# Reading an Antibody Interface on a DUF1330 Domain Protein

The target is a DUF1330 domain-containing protein from Pseudomonadota. Its binding site poses a problem of mixed chemistry: arginines and acidic residues sit close together on helices, with small greasy patches between them. A binder has to pair charges correctly while also finding enough nonpolar surface to bury.

The binder is an antibody Fv with a heavy chain (H:) and a light chain (L:), and all the contacts described below came from the heavy chain. Structures and binding outcomes alike were computed from models of the complex, not measured. Binder residues carry a chain prefix and are numbered sequentially along each chain; target residues are named as such.

Target: MENLLQPTGDQVRAFRNRQSGEPIAMLNLLKFKSHATYEDGRDSSLSGREAYALYAKNFREIMEPEGVTILYSGDVRGLLIGHGDDLWDAVALIRYPNTQVMLDMLRNEAYQAAQHHRAAGLEGQLLVECGEGFGF

Starting design, the first baseline: VH: QVKLVESGGGVVQPGRSLRLSCEASGFTLMYFDMHWVRQAPGKGLEWVAVIAVEEDKKYYADSVKGRFTISRDNSKNTVFMQMDSLRAEDTAVYYCHRMRDQKGKLYDYWGQGTLVTVSS VL: DIQMTQSPSTLSASVGDRVTITCRASQSIDDDLAWYQQKAGKAPKLLIYKASNLESGVPSRFSGSGSETDFTLTISSLQPDDVATYYCQQYYSSLLTFGQGTKVEIK

A model of the two together, with the target as the first chain:
């Protein structure tokens, strides 16, 4: 599995094509840089996690009024079952009322203005689309 | 801050090619329509091309259709314009331009421009 | 394509004069019209969007009006700093188009 910062065009197209009008849950598997590195070259004393937190605060301010809910967020502590040597640092599970709300977020000017904090703090992630409801 | 920086301009003979680049910072390029706009010396602004968000659809002004190709590399946050079969009338400053209406507010950004001179 | 016809091409006026520039679209563009100011050697600067909304930081002597096909930029009292070329642009379509420009000069 490869952690990246942005989707490909094909992934966005598939995401758009799967939309049904129903809510979706987005599982974020996050890997932080040890130290924040900003695109504009600014000096920063922030850790990667701290820079990401600035982005996350902005995300909540913009998107909670649009009906977006943080279902869960927390630190990864380790594996209980399975094998792996490159775990993520944190998990966030975010519910969107529908796919279009998330697509609109990606093109939102205020959201984009905060993206430099995300890029500064995040080494990479998986972002997994889940349907609404309880799968079992 | 949103910033657009063009490069790749220069002096070339008619019939030759150039490739312009526009490096974006302060936003994720793949989520926005991106435009090229040119201005010949002493003349007005002329829209040249757009690469749209939807399926990277590309549209061109009639004056450049078939000769110019807009493209983008989202991994480099960069828009390109390949200019083939250049003519003297293509001499202009070429601007990279991002424009979007969000709930009635227009977000409008321009690069500094890069000069292309087509002369024998 | 949507054609934008701008007039006059050149306008010469005295400091303090009221200046009016017109722009006509070949089809209705609702109010999706922007006005730009461009000074020599610079990229265009947004003045007005949605036909009548003043961009932040633009002096209040600038105003815009119109809808559908006929649009007007007005400078209520021309100042030396307003010497520039002005362009209208429609953004109703992704195939953006500009007026030919109006060069404003002081007599």
């Amino acid at each position: 599995m490869e952690n990246l910062l942005q989707p490909t065009g094909d992934q966005v197209r598939a995401f758009r094509n799967r939309q049904s009008g129903e809510p979706i849950a987005m599982l974020n598997l996050l890997k932080f840089k040890s130290h924040a590195t900003y695109e504009d070259g600014r000096d920063s004393s922030l850790s990667g996690r701290e820079a990401y937190a600035l982005y996350a605060k902005n995300f909540r301010e913009i998107m909670e009024p649009e009906g977006v809910t943080i279902l869960y967020s927390g630190d990864v502590r380790g594996l209980l079952i399975g094998h792996g040597d490159d775990l993520w640092d944190a998990v966030a599970l975010i519910r969107y009322p529908n796919t279009q709300v998330m697509l609109d977020m990606l093109r939102n000017e205020a959201y984009q203005a905060a993206q430099h904090h995300r890029a500064a703090g995040l080494e990479g992630q998986l972002l997994v689309e889940c349907g609404e409801g309880f799968g079992f | 801050q949103v910033k657009l920086v063009e490069s790749g301009g220069g002096v070339v003979q008619p019939g030759r090619s150039l490739r312009l680049s526009c490096e974006a910072s302060g936003f994720t390029l793949m989520y926005f329509d991106m435009h090229w706009v040119r201005q010949a010396p002493g003349k007005g602004l002329e829209w040249v091309a757009v690469i749209a968000v939807e399926e990277d659809k590309k549209y061109y002004a009639d004056s450049v259709k078939g000769r110019f190709t807009i493209s983008r590399d989202n991994s480099k946050n960069t828009v390109f314009m390949q200019m083939d079969s250049l003519r003297a009338e293509d001499t202009a400053v070429y601007y990279c331009h991002r424009m979007r209406d969000q709930k009635g507010k227009l977000y409008d950004y321009w690069g500094q421009g890069t000069l292309v001179t087509v002369s024998s | 394509d949507i054609q934008m016809t701008q007039s006059p091409s050149t306008l010469s006026a005295s400091v303090g004069d009221r200046v009016t520039i017109t722009c006509r679209a070949s089809q209705s563009i609702d109010d999706d019209l922007a006005w730009y100011q461009q000074k020599a050697g610079k990229a265009p600067k947004l003045l007005i969007y949605k036909a009548s909304n003043l961009e932040s930081g633009v002096p209040s002597r600038f105003s815009g009006s119109g809808s559908e096909t006929d649009f007007t930029l007005t400078i209520s009292s021309l100042q030396p700093d307003d010497v520039a070329t002005y362009y209208c642009q429609q953004y109703y379509s992704s195939l953006l188009t500009f007026g030919q420009g109006t060069k404003v000069e002081i007599k």

## The edge of CDR-H1 and the arm of CDR-H3

The first design combined H:G26R, H:R98D and H:R100H. H:Gly26 made only slight contact with the target's Glu39 and Gln112. H:Arg98 formed a salt bridge with the target's Glu109, and H:Arg100 hydrogen-bonded to the backbone of Arg107 while lying near that residue's like charge. If the binder took on all three replacements, its engagement with the target would likely be severely impaired. The baseline stayed. No reliable placement emerged, so new contacts could not be read. One plausible factor is that H:Asp98 would set an acid against Glu109.

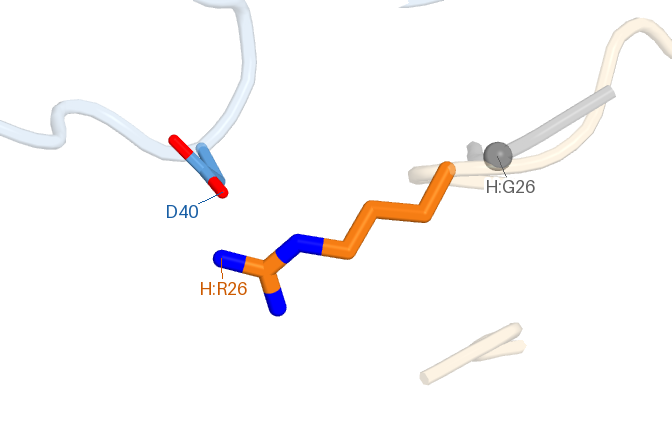
H:G26R, with the old side chain in gray, the new one in orange and the target's Asp40 in blue, laid onto the earlier design's pose. Here and below, any dashes link polar atoms that lie close in one sampled model; the description keeps to bonds found in a majority of the models.

## The tip of CDR-H2

The next design carried H:E54L alone. H:Glu54 had no steady contact with the target. With H:E54L introduced, the predicted affinity of the binder for the target rose, and this design became the baseline. H:Leu54 settled against the target's Val12, its backbone hydrogen-bonded to Arg13, and H:Tyr31 also gained contact with Val12. The likely reason is that a nonpolar side chain suits Val12 better than a charged one.

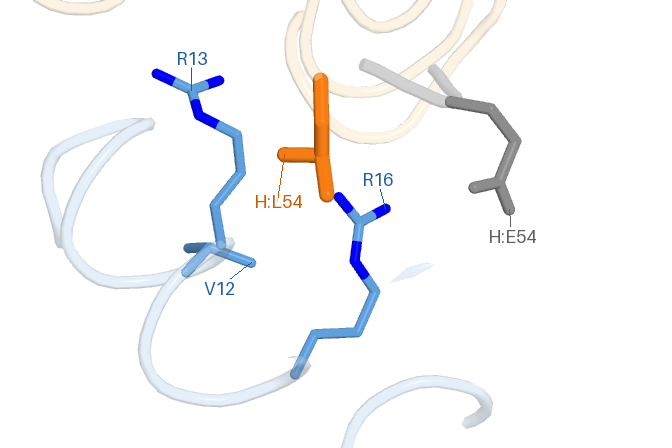
H:E54L near the target's Val12, Arg13 and Arg16, with the old binder laid onto the new pose.

## CDR-H1 and its neighbors

H:G26R returned, now with H:Y107M. H:Gly26 still made only slight contact with Glu39 and Gln112, while H:Tyr107 lay against Glu109. It was this pair whose predicted consequences came next: binding worsened greatly, and the baseline was kept. H:Arg26 now touched and hydrogen-bonded with the target's His116 but sat near the like charge of Arg42. H:Met107 stayed against Glu109 and added a backbone hydrogen bond to it, while H:Gln102 lost its packing there. Charge repulsion at Arg42 may have contributed, though the pair was not separated.

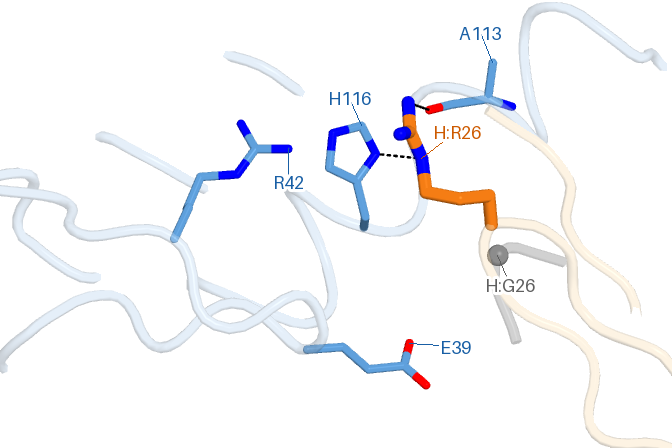
H:G26R near the target's Glu39, Arg42, Ala113 and His116.

The following design joined H:T28S to H:D56K. The backbone of H:Thr28 hydrogen-bonded to Gln112, and H:Asp56 formed a salt bridge with the target's Arg16. The H:T28S and H:D56K variant showed reduced predicted binding to the target, so it was set aside. H:Ser28 kept the backbone bond, but H:Lys56 lost the salt bridge and came near Arg13. Placing a positive charge among arginines probably hurt, although the two replacements were never tested apart.

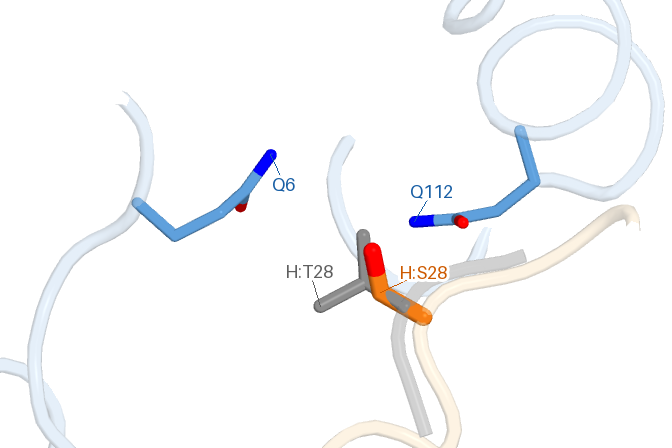
H:T28S near the target's Gln6 and Gln112.

Then came H:Y31K, H:E55S and H:R98T. H:Tyr31 lay against the target's Val12 and Leu106, with a backbone hydrogen bond to Arg107. H:Glu55 had no steady contact, and H:Arg98 held its salt bridge with Glu109. What the three replacements did, basically, was reduce predicted binding by a wide margin. The baseline was unchanged. The binder could not be placed with confidence, leaving no new contacts to inspect. Losing the charge partner of Glu109 may have mattered, but no single replacement can be blamed.

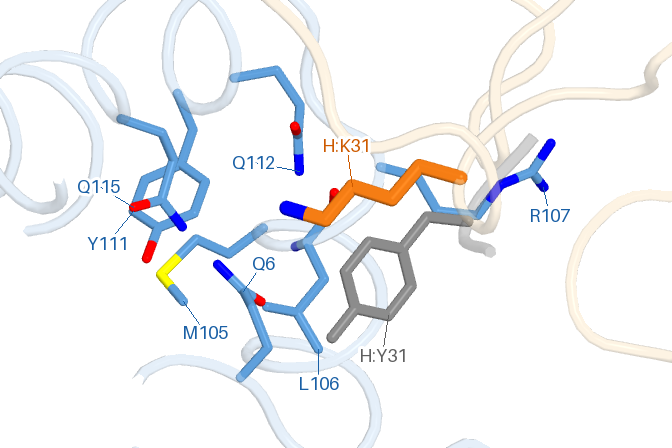
H:Y31K near target residues including Leu106, Arg107 and Gln112, laid onto the earlier design's pose.

Another design combined H:F27I, H:M30L and H:D56G. H:Phe27 touched Gln112 lightly, H:Met30 rested on the target's Pro7 and Thr8, and H:Asp56 again paired with Arg16. The predicted outcome of this trio for engagement of the target was a large loss, and the baseline stood. The modelled arrangement was too uncertain to interpret. Glycine has no side chain to pair with Arg16, which may be part of the explanation.

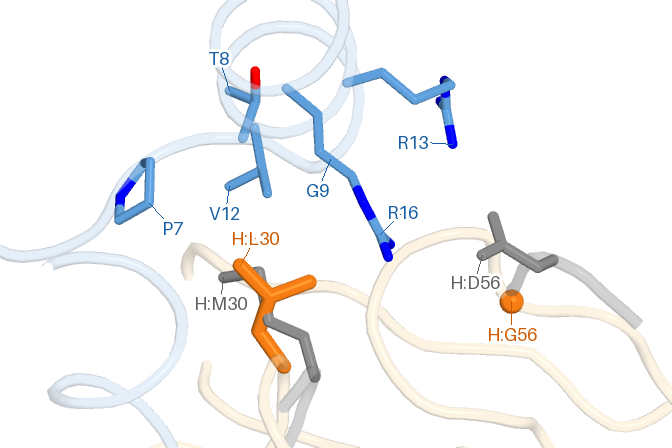
H:M30L and H:D56G near the target's Pro7, Val12, Arg13 and Arg16.

H:M30Y was then tried alone, replacing the methionine that rested on Pro7 and Thr8. If the binder took on H:M30Y, its engagement with the target would likely be badly impaired; the baseline held its place. With no dependable pose, the contacts do not explain the loss. The bulkier, more rigid tyrosine may simply have fitted poorly.

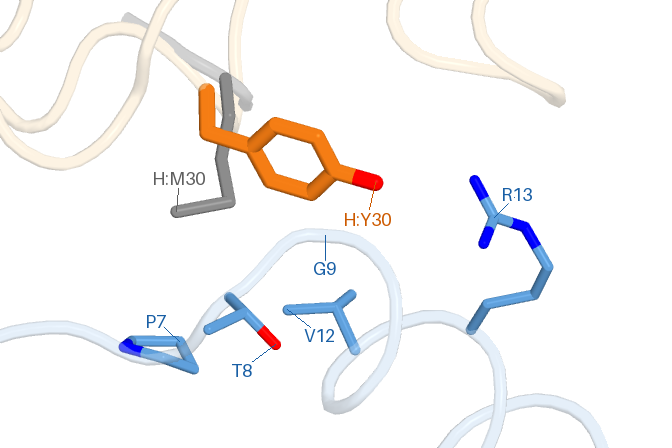
H:M30Y near the target's Pro7, Thr8, Gly9, Val12 and Arg13.

Next door, H:F32W replaced a phenylalanine lying against Gln112. With H:F32W introduced, the predicted affinity of the binder for the target fell steeply, and the replacement was dropped. Again the model gave no trustworthy placement. Both side chains are aromatic, so the larger size of tryptophan is a reasonable suspect.

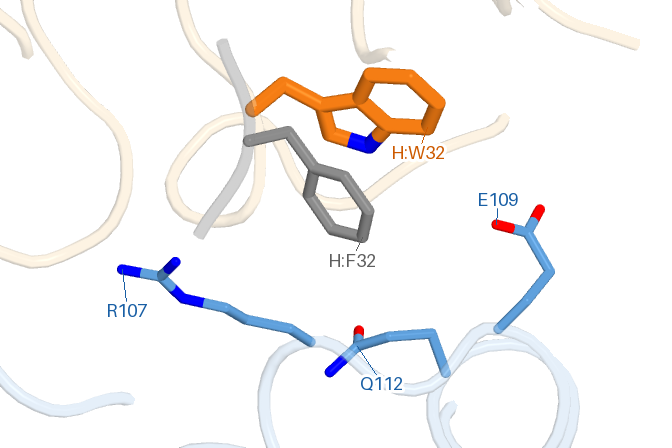
H:F32W near the target's Arg107, Glu109 and Gln112.

## CDR-H2 and CDR-H3 over the helices

Attention returned to the tip of CDR-H2 with H:L54M. H:Leu54 lay against Val12 and made its backbone hydrogen bond to Arg13. It was H:L54M whose predicted consequences were now reported: binding worsened greatly, and H:Leu54 remained in the baseline. H:Met54 had no steady contact, and H:Tyr31 lost Val12, while H:Thr28 gained contact with Gln6. The lost contacts fit the result, but they do not show why another nonpolar side chain let go.

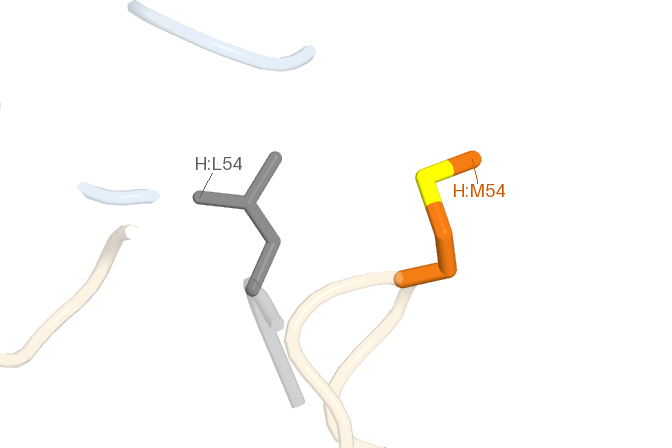
H:L54M, with the old binder laid onto the new pose and no target residue close enough to be drawn.

The next design brought together H:L54W, H:D101E and H:Q102F. H:Leu54 had the contacts just described, H:Asp101 had none that were steady, and H:Gln102 lay against Glu109 and hydrogen-bonded to its backbone. The variant with these three replacements showed improved predicted binding to the target and became the baseline. H:Trp54 covered Val12, Arg16, Leu103 and Arg107; H:Phe102 lay against Asn108 and Glu109; H:Glu101 still made no steady contact. H:Tyr31 lost Val12. The wider aromatic surface at position 54 probably helped, but the three contributions were not isolated.

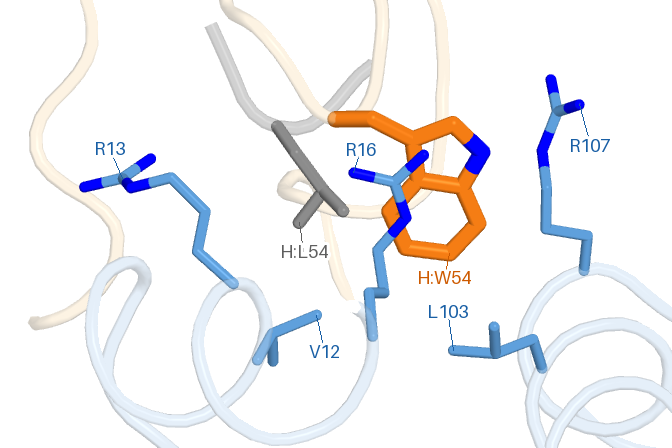
H:L54W near the target's Val12, Arg13, Arg16, Leu103 and Arg107.

H:A52E and H:R100N followed. H:Ala52 had no steady contact, whereas H:Arg100 packed against Arg107 and hydrogen-bonded to its backbone despite their like charges. What the two replacements did, basically, was boost predicted binding, and both were carried forward. H:Glu52 gained no steady contact, and H:Asn100 only grazed Arg107. Elsewhere, the backbone of H:Trp54 hydrogen-bonded to Arg13, H:Glu55 reached Arg13 and H:Phe102 reached Asp104. Relief of repulsion at Arg107 is a likely contributor, though not a proven one.

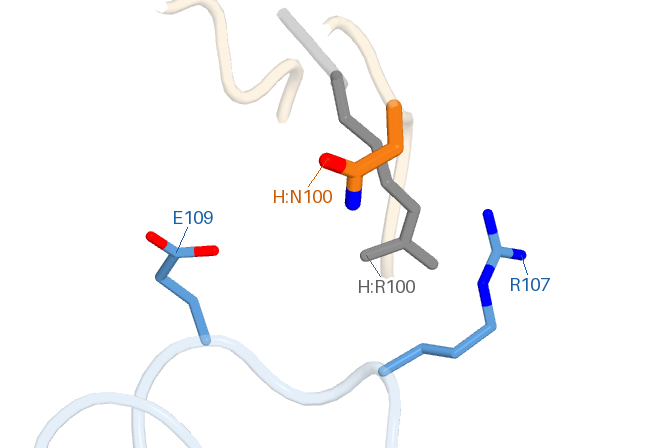
H:R100N near the target's Arg107 and Glu109.

## The three heavy-chain loops together

The next design paired H:M30I with H:Y109S. H:Met30 now rested on Pro7 and Val12, while H:Tyr109 packed against Glu109 and hydrogen-bonded with it. The predicted outcome of the pair for engagement of the target was a large loss, and the baseline stayed. H:Ile30 kept Pro7 but lost Val12, and H:Ser109 had no steady contact. Serine is probably too small to replace the tyrosine's contact, but the pair leaves each share unknown.

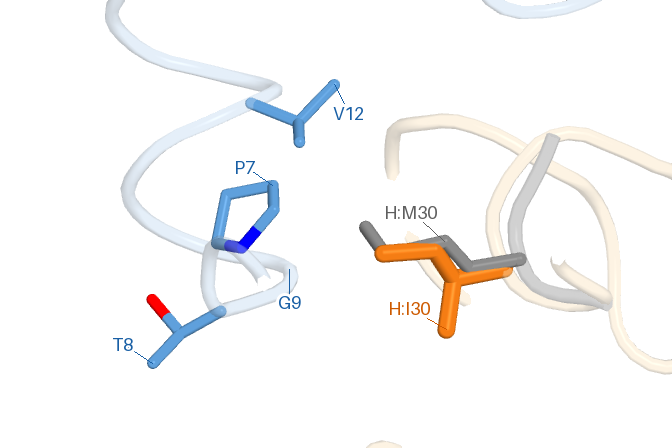
H:M30I near the target's Pro7, Thr8, Gly9 and Val12.

H:W54Q then stood alone. H:Trp54 covered Val12, Arg16, Leu103 and Arg107, with its backbone bonded to Arg13. If the binder took on H:W54Q, its engagement with the target would likely be strongly impaired, so the tryptophan remained. H:Gln54 had no steady contact. H:Met30 lost Val12, H:Tyr31 lost its backbone bond to Arg107 but gained a hydrogen bond to Gln6, and H:Glu55 lost a salt bridge with Arg16. A smaller, polar side chain likely could not replace the broad aromatic surface.

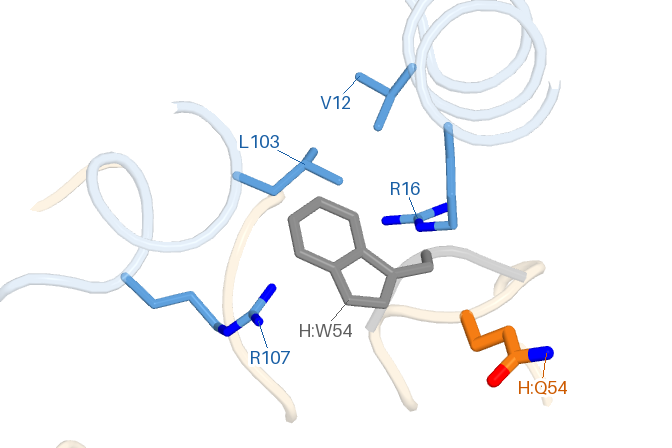
H:W54Q near the target's Val12, Arg16, Leu103 and Arg107.

H:F32D replaced the phenylalanine that lay against Arg107 and Gln112. With H:F32D introduced, the predicted affinity of the binder for the target fell sharply, and the baseline was retained. No clear docked arrangement survived. An acid might have been expected to suit Arg107, so the loss suggests that the aromatic surface mattered more here.

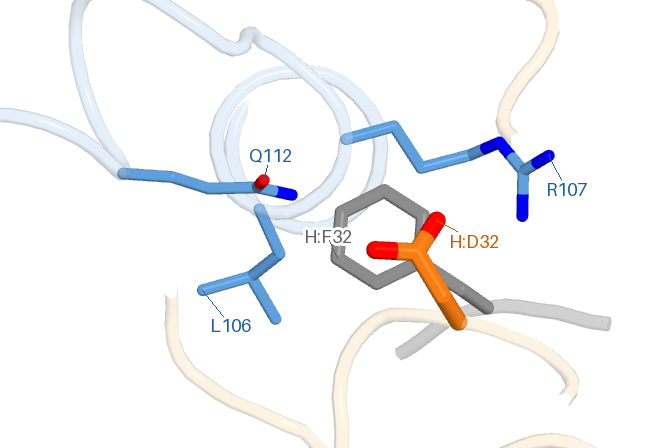
H:F32D near the target's Leu106, Arg107 and Gln112.

A triple design followed: H:Y31H, H:F32W and H:F102E. H:Tyr31 contacted Leu106 and made a backbone bond to Arg107, H:Phe32 lay against Arg107 and Gln112, and H:Phe102 touched Asp104, Arg107 and Asn108. It was this trio whose predicted consequences were reported next: binding worsened greatly, and none of it was kept. The pose was too doubtful to yield contacts. H:Glu102 would bring negative charge near Asp104, a possible but unisolated cause.

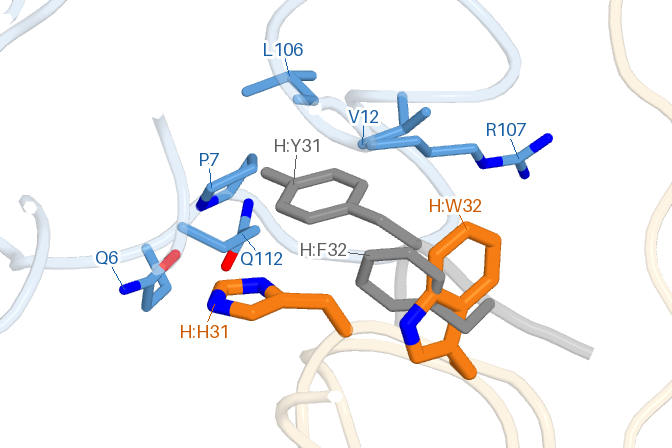
H:Y31H and H:F32W near target residues including Pro7, Val12, Leu106, Arg107 and Gln112.

H:Y109N tested position 109 by itself, where tyrosine packed against and hydrogen-bonded with Glu109. The H:Y109N variant showed reduced predicted binding to the target, and the tyrosine stayed. H:Asn109 had no steady contact, probably because it is smaller and lacks the aromatic ring.

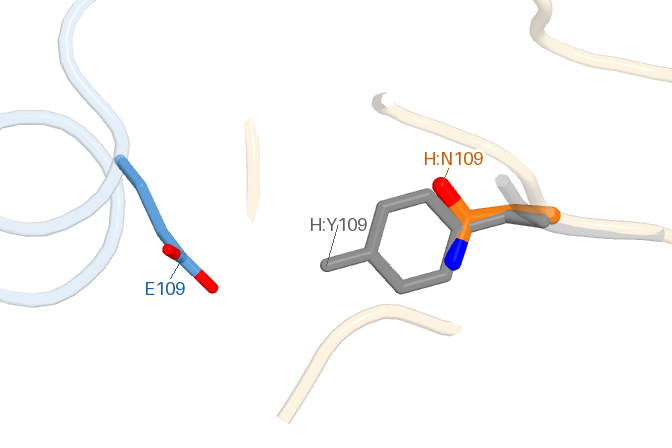
H:Y109N near the target's Glu109.

The last design joined H:Y31K to H:V53I. H:Tyr31 had its Leu106 and Arg107 contacts, and H:Val53 only brushed Arg107. What the pair did, basically, was reduce predicted binding by a large margin, and the baseline stood. No believable placement was found. H:Lys31 would put a positive charge near Arg107, which may have contributed.

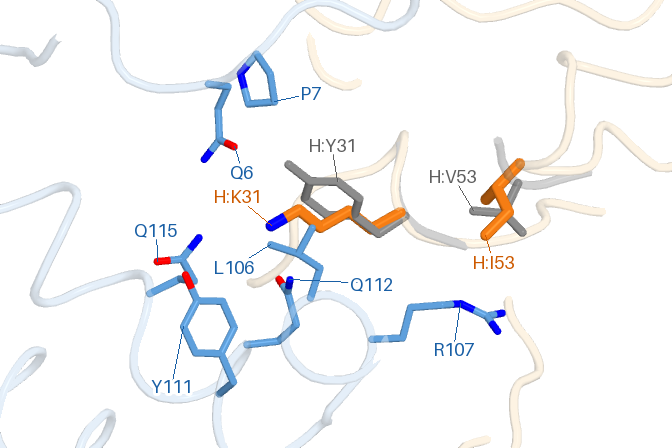
H:Y31K and H:V53I near target residues including Leu106, Arg107 and Gln112, laid onto the earlier design's pose.

The best design overall was therefore the baseline set by H:A52E and H:R100N, which also carried H:E54W, H:D101E and H:Q102F relative to the start. Its predicted binding was far better than the starting design's.

Final design: VH: QVKLVESGGGVVQPGRSLRLSCEASGFTLMYFDMHWVRQAPGKGLEWVAVIEVWEDKKYYADSVKGRFTISRDNSKNTVFMQMDSLRAEDTAVYYCHRMNEFKGKLYDYWGQGTLVTVSS VL: DIQMTQSPSTLSASVGDRVTITCRASQSIDDDLAWYQQKAGKAPKLLIYKASNLESGVPSRFSGSGSETDFTLTISSLQPDDVATYYCQQYYSSLLTFGQGTKVEIK

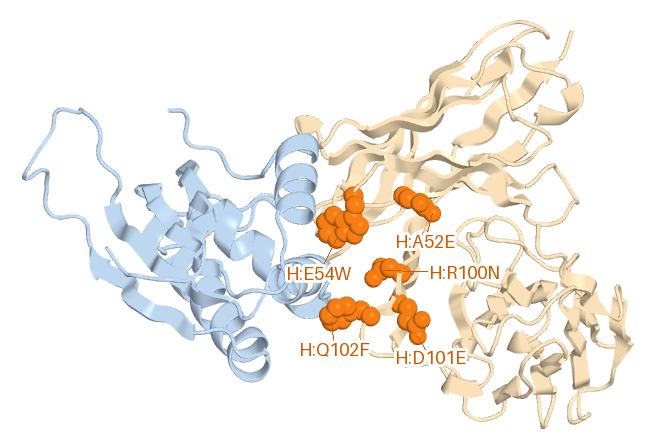
The whole final complex, with the target in pale blue, the binder in pale orange and the side chains that differ from the start as orange spheres.

## What this target wants from a binder

The predictions favor a broad aromatic side chain at H:54, over Val12, Leu103 and the arginines. Leucine improved on glutamate there, and glutamine lost badly to tryptophan. Methionine's failure warns that being nonpolar is not enough.

In CDR-H1, they favor keeping H:Met30, H:Tyr31 and H:Phe32. Tyrosine at 30, and tryptophan or aspartate at 32, failed alone; the losses at 31 always came with other replacements.

Charge should complement the target. Arginine at H:98 suits Glu109, and acids at H:55 and H:56 can face Arg13 or Arg16, although replacements at these three positions were never tested alone. Added positive charge near the target's arginines is best avoided, as is arginine at H:26, with the same caution about combined replacements.

In CDR-H3, H:Tyr109 is worth keeping against Glu109. Phenylalanine at H:102 and asparagine at H:100 belong to the best design, but their separate contributions remain unknown.